The target was a calcineurin-like phosphoesterase from the Terrabacteria group: MRVLFIGDVFGTLGQKALAKYLPKLKEEYKPNLIFLNGENIDKGFGISEKIYKDLMKQGISVVTMGNHTFRNKQLFEFIEGSNIIRPANYDESVPGNGYKTIKFNDEEVTVINLMGRVFMGDPLDNPFKIVDQILEHITSEHIFVDFHAEATSEKIALAHYLDGRVTAVVGTHTHVPTADAMTFPNGTMYITDIGMTGAKYGILGADVETQVNKFITGLRGRVVEEKEGPLQFNAVFIDTVTNKIKSINIYE

The starting nanobody, numbered sequentially along its chain, was: EVQLVESGGGVVQPGGSLRLSCAASGFDFFDYRMSWVRQAPGKGPEWVSMIMQLGPGAFYADSVKGRFTISRDNSKNTLYLQMNSLRPEDTALYYCARDDYDQSDDYFDYSSQGTLVTVSS

Predicted starting complex, target first:
């Protein structure tokens, strides 16, 4: 099967980039399933029901999340029964599911969302233990992991731990794409970070002036999305027949 | 103006219980995740527990899991921490904090002054 996995879609410019490039990529790559990290899509933090419905209309199959999952309170009301998953290693009292199994033709496909613990702020269960528990309960032919994490050593370690046990491990969160798309020795496809979709020249999606001033002065302030300018679009194309992963990096 | 006022600290013997409260005003309480943080003498701050905006979703540091229970009453703008089976190592200044979700890292934009919990025989 052919999968397109789109990196952290950030704010209004991320939604614009998605609308502009996704139709072209559908034509070129003809993906069977499309996955997307949506934790930054609503002005940089979380997701609204309106945005979720627009993603479904664009043919997104599963939306993964991260450390900003519930920034928009609406999600508490609609996450159940949706195609949004949130980090599986949050406490079980957190609404929603950490993985989702969908059917494609005669095959089952599972997407798992996990969050790293190194340099991450949220209180999390061990992602290595949680993924083992999930894998005990699923029999899917294809298993995809979005590992939303800061530390590259933690990302690479999880990928080695899962090598030969899942189809692919893709990293998200840092918003900077890595040049290390590869297939591991036991068949698991990997990239340390897909990168973000949104502003080309923003600071990880945020407004340049406010972020530069924050670093100059050391004063904390609100993170504001970069509102205009050229776009970037970062994704990976995964082909389970050839067992290859390819970076897609578009810069205007 | 944002205000967080905690209460319920005191001196207790090992194995005892205390309940902390944090009264919030000056903001829409139900829009924010809330945390309890503690600081033992001569040590840095240690996150203890967090509860999501509407009540579902509670999180605990490993050191307090099974002994502490966080809760909130959004109708009273009040955060609670029920502390059971207290140990000497739980001795600390406890304060509540509001989580600023608009940052890309851990950030508490407002915190209370703190209430001292002392666990000693």
């Amino acid at each position: 099967m052919r999968v397109l996995f789109i990196g952290d879609v950030f704010g209004t410019l991320g939604q614009k980039a998605l609308a502009k490039y996704l139709p072209k990529l559908k034509e070129e790559y003809k993906p069977n399933l499309i996955f997307l990290n949506g934790e930054n899509i609503d002005k940089g933090f979380g997701i609204s029901e309106k945005i979720y419905k627009d993603l479904m209309k664009q043919g997104i199959s599963v939306v993964t999340m991260g450390n900003h999952t519930f920034r928009n309170k609406q999600l508490f009301e609609f996450i159940e029964g949706s195609n949004i998953i949130r980090p599986a290693n949050y406490d079980e009292s957190v609404p929603g599911n950490g993985y989702k199994t969908i059917k494609f033709n005669d095959e089952e496909v599972t997407v798992i969302n996990l969050m790293g613990r190194v340099f991450m702020g949220d209180p999390l269960d061990n992602p290595f233990k949680i993924v083992d528990q999930i894998l005990e309960h699923i029999t899917s032919e294809h298993i995809f992991v979005d590992f939303h994490a800061e530390a590259t050593s933690e990302k690479i370690a999880l990928a080695h731990y899962l090598d030969g046990r899942v189809t692919a491990v893709v990293g998200t969160h840092t918003h900077v794409p890595t040049a290390d798309a590869m297939t591991f020795p036991n068949g698991t496809m990997y990239i340390t970070d897909i990168g973000m979709t949104g502003a080309k020249y923003g600071i990880l999606g945020a407004d340049v002036e406010t972020q530069v001033n924050k670093f100059i002065t050391g004063l904390r302030g609100r993170v504001v999305e970069e509102k205009e300018g050229p776009l970037q679009f970062n994704a990976v194309f995964i082909d389970t027949v050839t067992n290859k992963i390819k970076s897609i990096n578009i810069y205007e | 103006e944002v205000q967080l006022v905690e209460s319920g600290g005191g001196v207790v013997q090992p194995g005892g219980s205390l309940r902390l409260s944090c009264a919030a005003s000056g903001f829409d309480f139900f829009d924010y995740r809330m945390s309890w943080v503690r600081q033992a003498p001569g040590k840095g701050p240690e996150w203890v527990s967090m509860i999501m905006q509407l009540g579902p979703g509670a999180f605990y540091a490993d050191s307090v899991k099974g002994r502490f229970t966080i809760s909130r009453d959004n109708s009273k703008n009040t955060l609670y921490l029920q502390m059971n089976s207290l140990r000497p190592e739980d001795t600390a200044l406890y304060y509540c904090a509001r989580d600023d979700y608009d940052q890309s890292d851990d950030y508490f934009d407002y915190s209370s002054q703190g209430t001292l919990v002392t666990v000693s025989s």

All structures and outcomes here were computed, so they are a model's predictions of binding rather than measurements.

The first trial made M52F in the binder's CDR2, where the methionine lay against target F70, F76 and V94. The variant ranked lower than the start. It could not be placed reliably on the target, perhaps because this hydrophobic patch accommodates a flexible side chain more easily than a rigid ring.

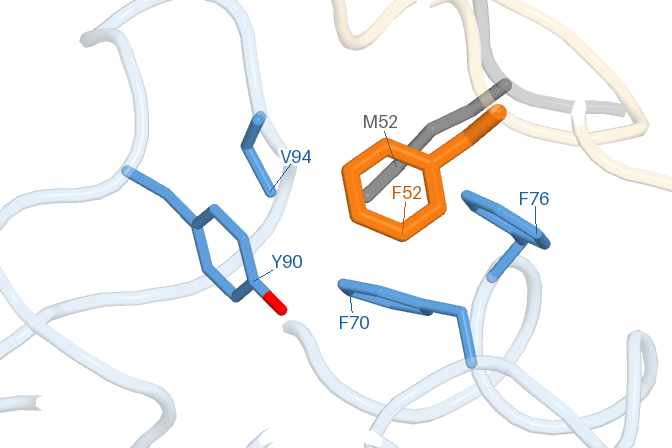
M52F beside target F70, F76, Y90 and V94, with the old side chain gray, the new one orange and target residues blue. These views use one predicted model apiece and draw its polar contacts as dashes; the text goes by what most predictions agree on, which may be fewer bonds.

Trial 2 combined M50W and Q53D. Binder M50 rested on target P123, while Q53 hydrogen-bonded to the target's F70 backbone and leaned on its K73 and F76. The modelled interaction got weaker, and no dependable pose emerged. Either the bulk of tryptophan or the loss of glutamine's reach and hydrogen-bond donor could have been responsible.

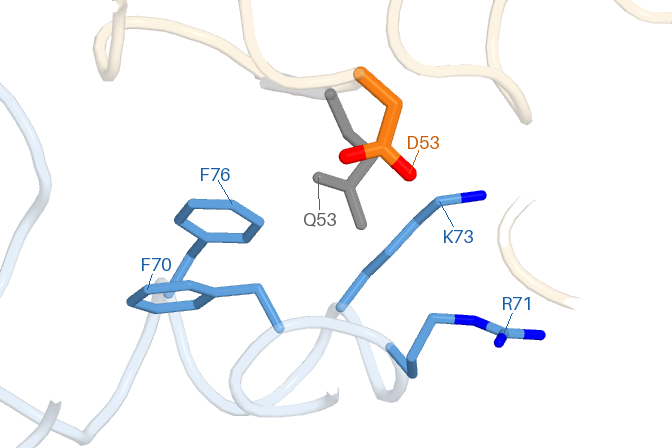
Q53D with target F70, R71, K73 and F76.

Next came F59V, at a binder ring nestled among target Y90, D91, V94 and P123. This ranked lower, with the binding geometry left uncertain. Valine is hydrophobic too, but was probably too short to span the same surface.

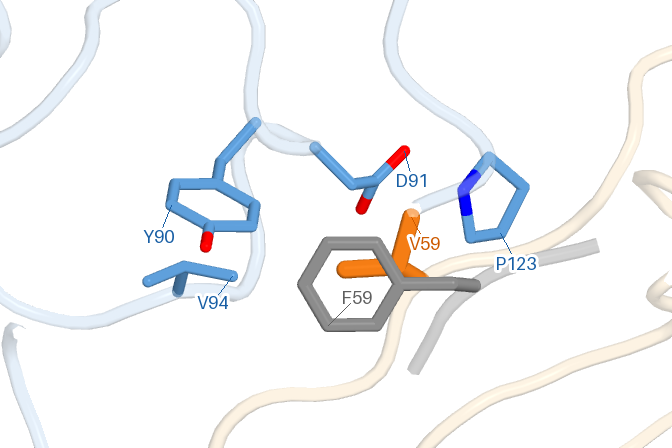
F59V with target Y90, D91, V94 and P123.

In trial 4, R33K and D105G altered binder residues that formed salt bridges with target D122 and R220, respectively. The pair weakened the predicted interaction and gave no trustworthy complex. Lysine keeps the charge but not arginine's hydrogen-bonding geometry, and glycine may have loosened CDR3, though the two effects could not be separated.

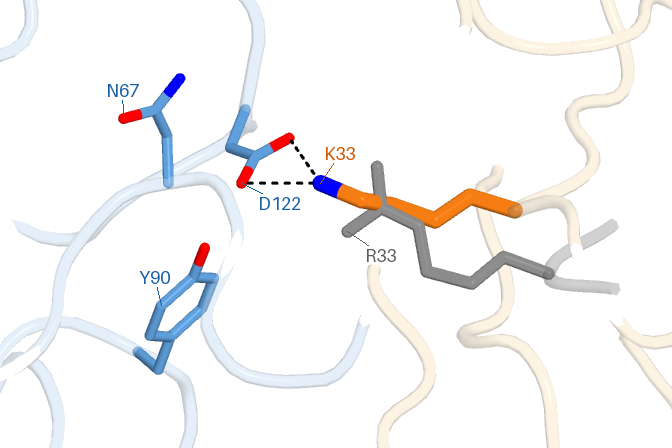
R33K with target N67, Y90 and D122.

L54I then exchanged a leucine lying against target K73 and F76 for its isomer. It ranked lower, leaving the start as the running best. There was no reliable pose to inspect, but branching closer to the backbone may have fitted this spot poorly.

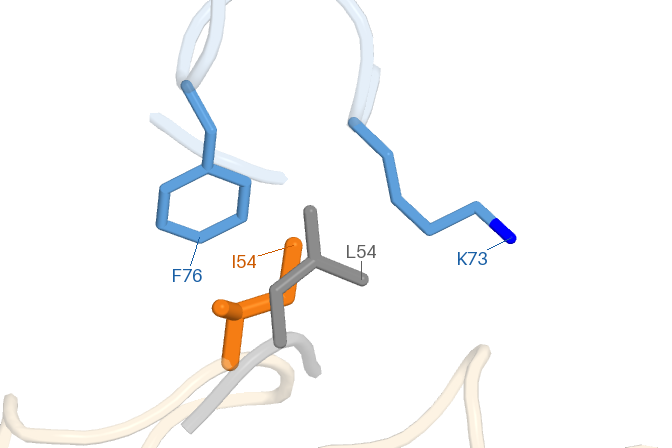
L54I with target K73 and F76.

Trial 6 made D105Y and Y107S in CDR3. Both old residues engaged target R220, the aspartate through its salt bridge and the tyrosine by packing. The modelled interaction got stronger, and this became the running best. The new side chains did little directly: Y105 only grazed target F119, and S107 hardly reached target R220. Nearby, however, binder Y101 gained hydrogen bonds to target H68 and the F70 backbone, and binder D102 settled against target F45. The mutations together probably let the loop seat differently.

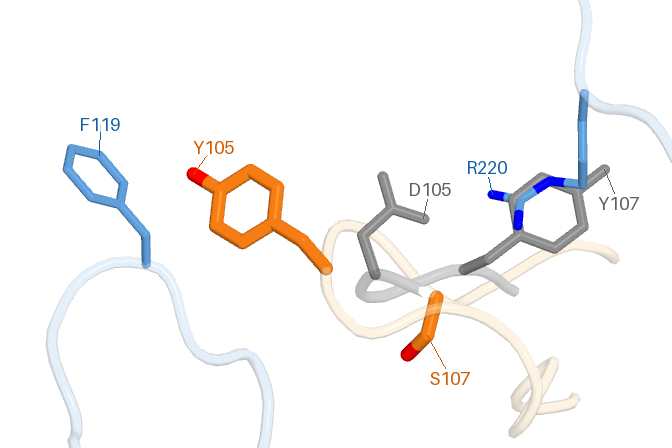
D105Y and Y107S with target F119 and R220.

On that background, trial 7 introduced P56M and Y101L. The proline touched target P95, and the tyrosine, besides its hydrogen bonds, packed against target H68, F70 and R71. The variant ranked far lower and had no convincing placement. Leucine lacks tyrosine's ring and hydroxyl, while methionine gives up proline's backbone restraint, so either change might have hurt.

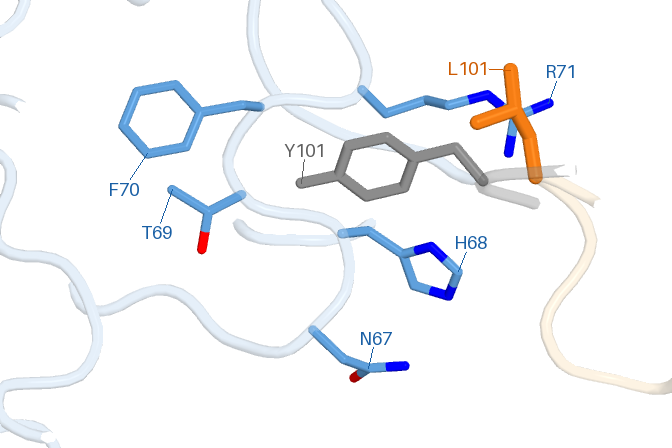
Y101L with target N67, H68, T69, F70 and R71.

D31Q, in CDR1, replaced an aspartate that was salt-bridged to target K73. The predicted interaction became much weaker, and the model could not settle on a pose. Since glutamine is polar but neutral, the negative charge was probably what mattered.

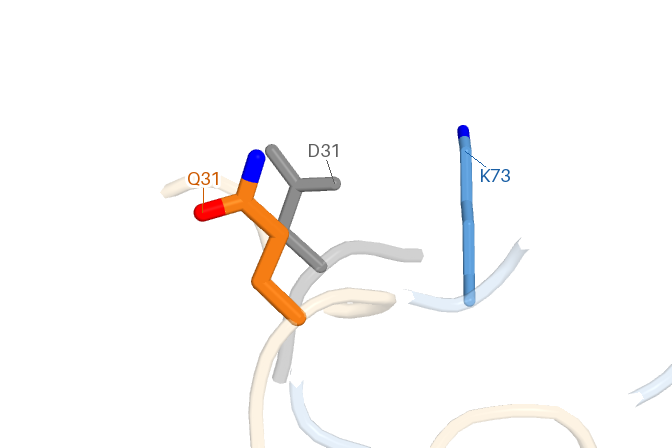
D31Q with target K73.

Trial 9 paired D100T with Y101R. Binder D100 only brushed target R220, whereas Y101 was bedded against the target's H68, F70 and R71. The result ranked below the running best. T100 now hydrogen-bonded to target R220, and R101 lay against target G121 and P123, bonding to the glycine's backbone. Other contacts appeared, including binder Q103 against target R71, but binder D102 lost its packing on target F45 and its salt bridge with R71, and binder D106 lost a backbone hydrogen bond to target R220. The rearranged loop apparently gave up more than it gained.

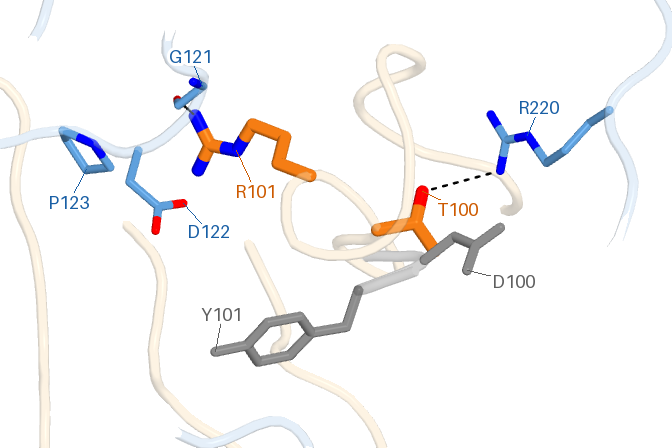
Y101R and D100T with target G121, D122, P123 and R220, the old binder laid onto the new pose.

S104M changed a CDR3 serine whose backbone hydrogen-bonded to that of target G121. The modelled interaction weakened, even though the methionine reached target F45, L204 and V223. Making room for that hydrophobic contact may have pulled the loop from a better position.

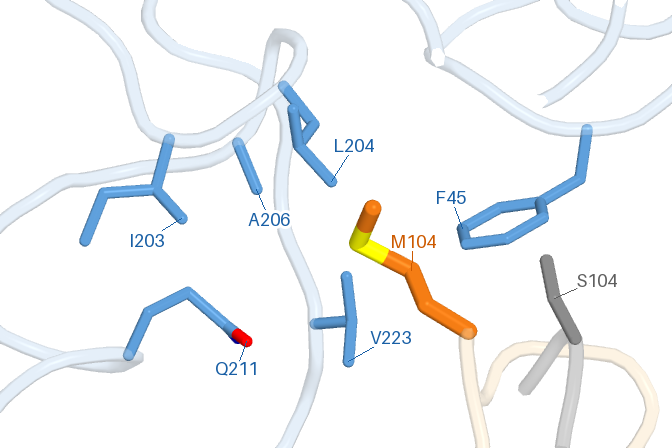
S104M with target F45, L204, V223 and their neighbours, the old binder laid onto the new pose.

Trial 11 brought together P56A and D102S. The proline sat on target P95, and the aspartate lay against target F45 and R71, pairing with the arginine's charge. This variant fell far down the ranking, with no reliable structure for the complex. Losing the salt bridge is a plausible cause, but the proline was also replaced in trial 7 and may have contributed to both drops.

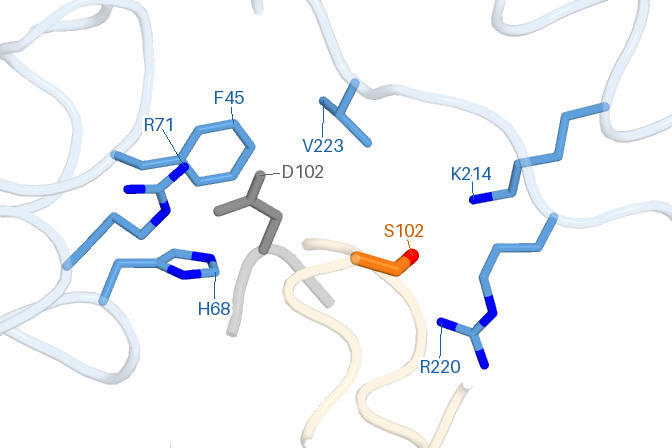
D102S with target F45, H68, R71 and nearby residues, the variant laid onto the earlier design's pose.

With F108N, the mutation fell on a binder residue that hydrogen-bonded to target R220 through its backbone. The design ranked lower. N108 made only glancing contact with that arginine. The backbone hydrogen bonds from binder Y101 to target H68 and from binder D106 to target R220 disappeared, as did the packing of binder D102 on target R71. The phenyl ring may therefore have been supporting the shape of CDR3.

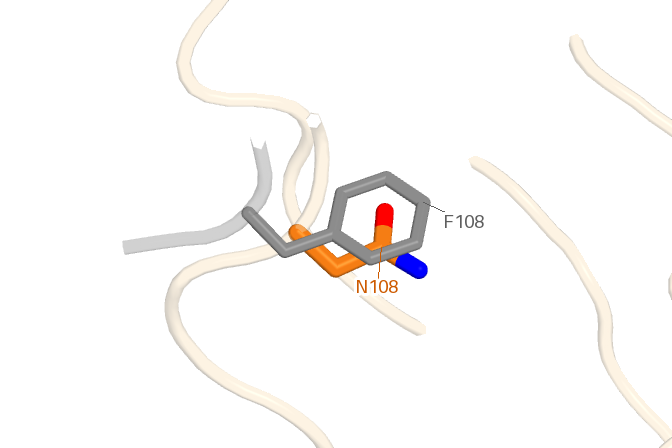
F108N, with no target residue close enough to be drawn.

Trial 13 made F30D, where the binder's ring rested against target K73. The predicted interaction strengthened, and the mutation was carried forward. D30 formed a salt bridge with the lysine, alongside the one from binder D31, suggesting that a second carboxylate suited this positive charge better than an aromatic neighbour did.

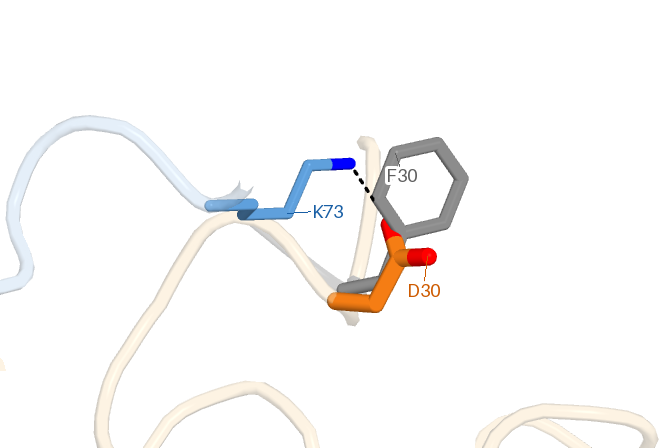
F30D with target K73.

D31I followed, replacing the adjacent aspartate, which was still paired with target K73. It ranked far below the new running best and could not be positioned with any certainty. Both a polar and a hydrophobic neutral residue had now fared badly here, pointing to a need for the charge that binder D30 did not cover.

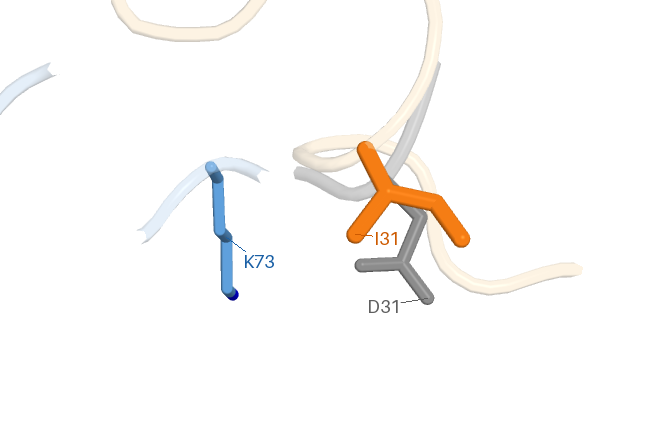
D31I with target K73.

Trial 15 made A58H in CDR2, where the alanine's backbone hydrogen-bonded to target S93. The variant ranked higher and became the running best. Histidine kept that bond and also laid its side chain against the serine, so the gain probably came from extra packing around an undisturbed backbone contact.

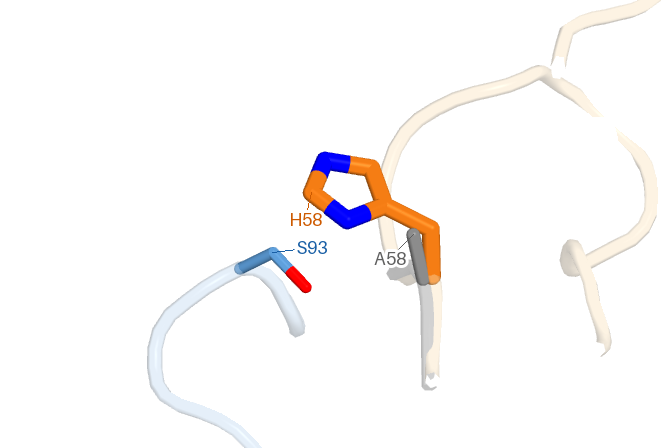
A58H with target S93.

L54D put a carboxylate in place of the leucine touching target K73 and F76. The modelled interaction got weaker. D54 still met target F76 but did not pair with the lysine. Binder Y105 picked up target M120, while binder M52, P56 and G57 lost their respective contacts with target V94, P95 and S93. Taken with L54I, this suggested that leucine's shape as well as its hydrophobicity helped to seat CDR2.

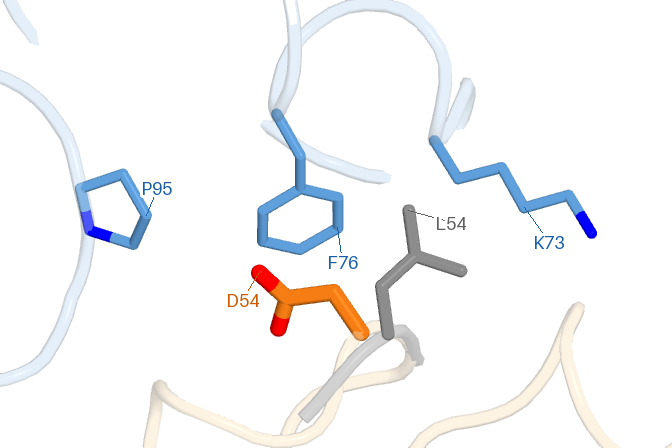
L54D with target K73, F76 and P95.

The best design overall came from trial 15. It carried F30D, A58H, D105Y and Y107S, and ranked far higher than the start: EVQLVESGGGVVQPGGSLRLSCAASGFDFDDYRMSWVRQAPGKGPEWVSMIMQLGPGHFYADSVKGRFTISRDNSKNTLYLQMNSLRPEDTALYYCARDDYDQSYDSFDYSSQGTLVTVSS

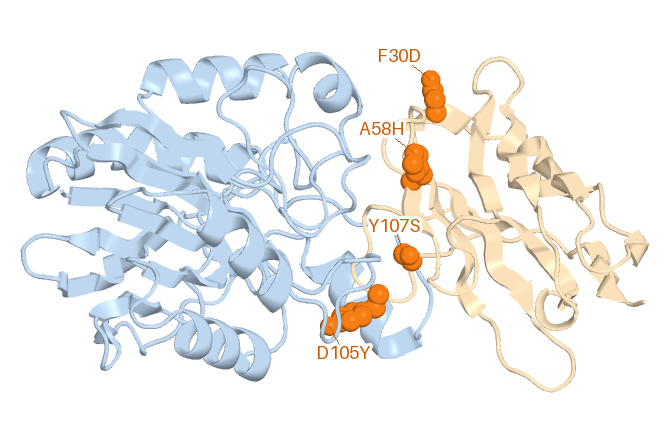
The whole final complex, with the target pale blue, the binder pale orange and side chains that differ from the start as orange spheres.

For this target, the predictions favored acidic binder residues facing its basic ones: D30 and especially D31 at target K73, and probably D102 at target R71. The final model also paired binder D100 with target R220 and, with charges reversed, binder R33 with target D122, although positions 33, 100 and 102 were never changed alone.

Around CDR2 they favored closely fitted hydrophobic side chains: flexible M52 on target F70, F76 and V94, L54 on target K73 and F76, and aromatic F59 reaching target Y90 and P123. Histidine at binder position 58 added packing on target S93. In CDR3, the preferred arrangement held Y101 against target H68, F70 and R71, with Y105 and S107 as a pair, and F108, apparently helping through loop shape.

The predictions argued against neutralizing binder position 31, putting a ring at 52, shrinking 59, placing isoleucine or aspartate at 54, lengthening 104 or removing the ring at 108. Variants that gained new contacts while disturbing those of CDR2 or CDR3 generally ranked lower.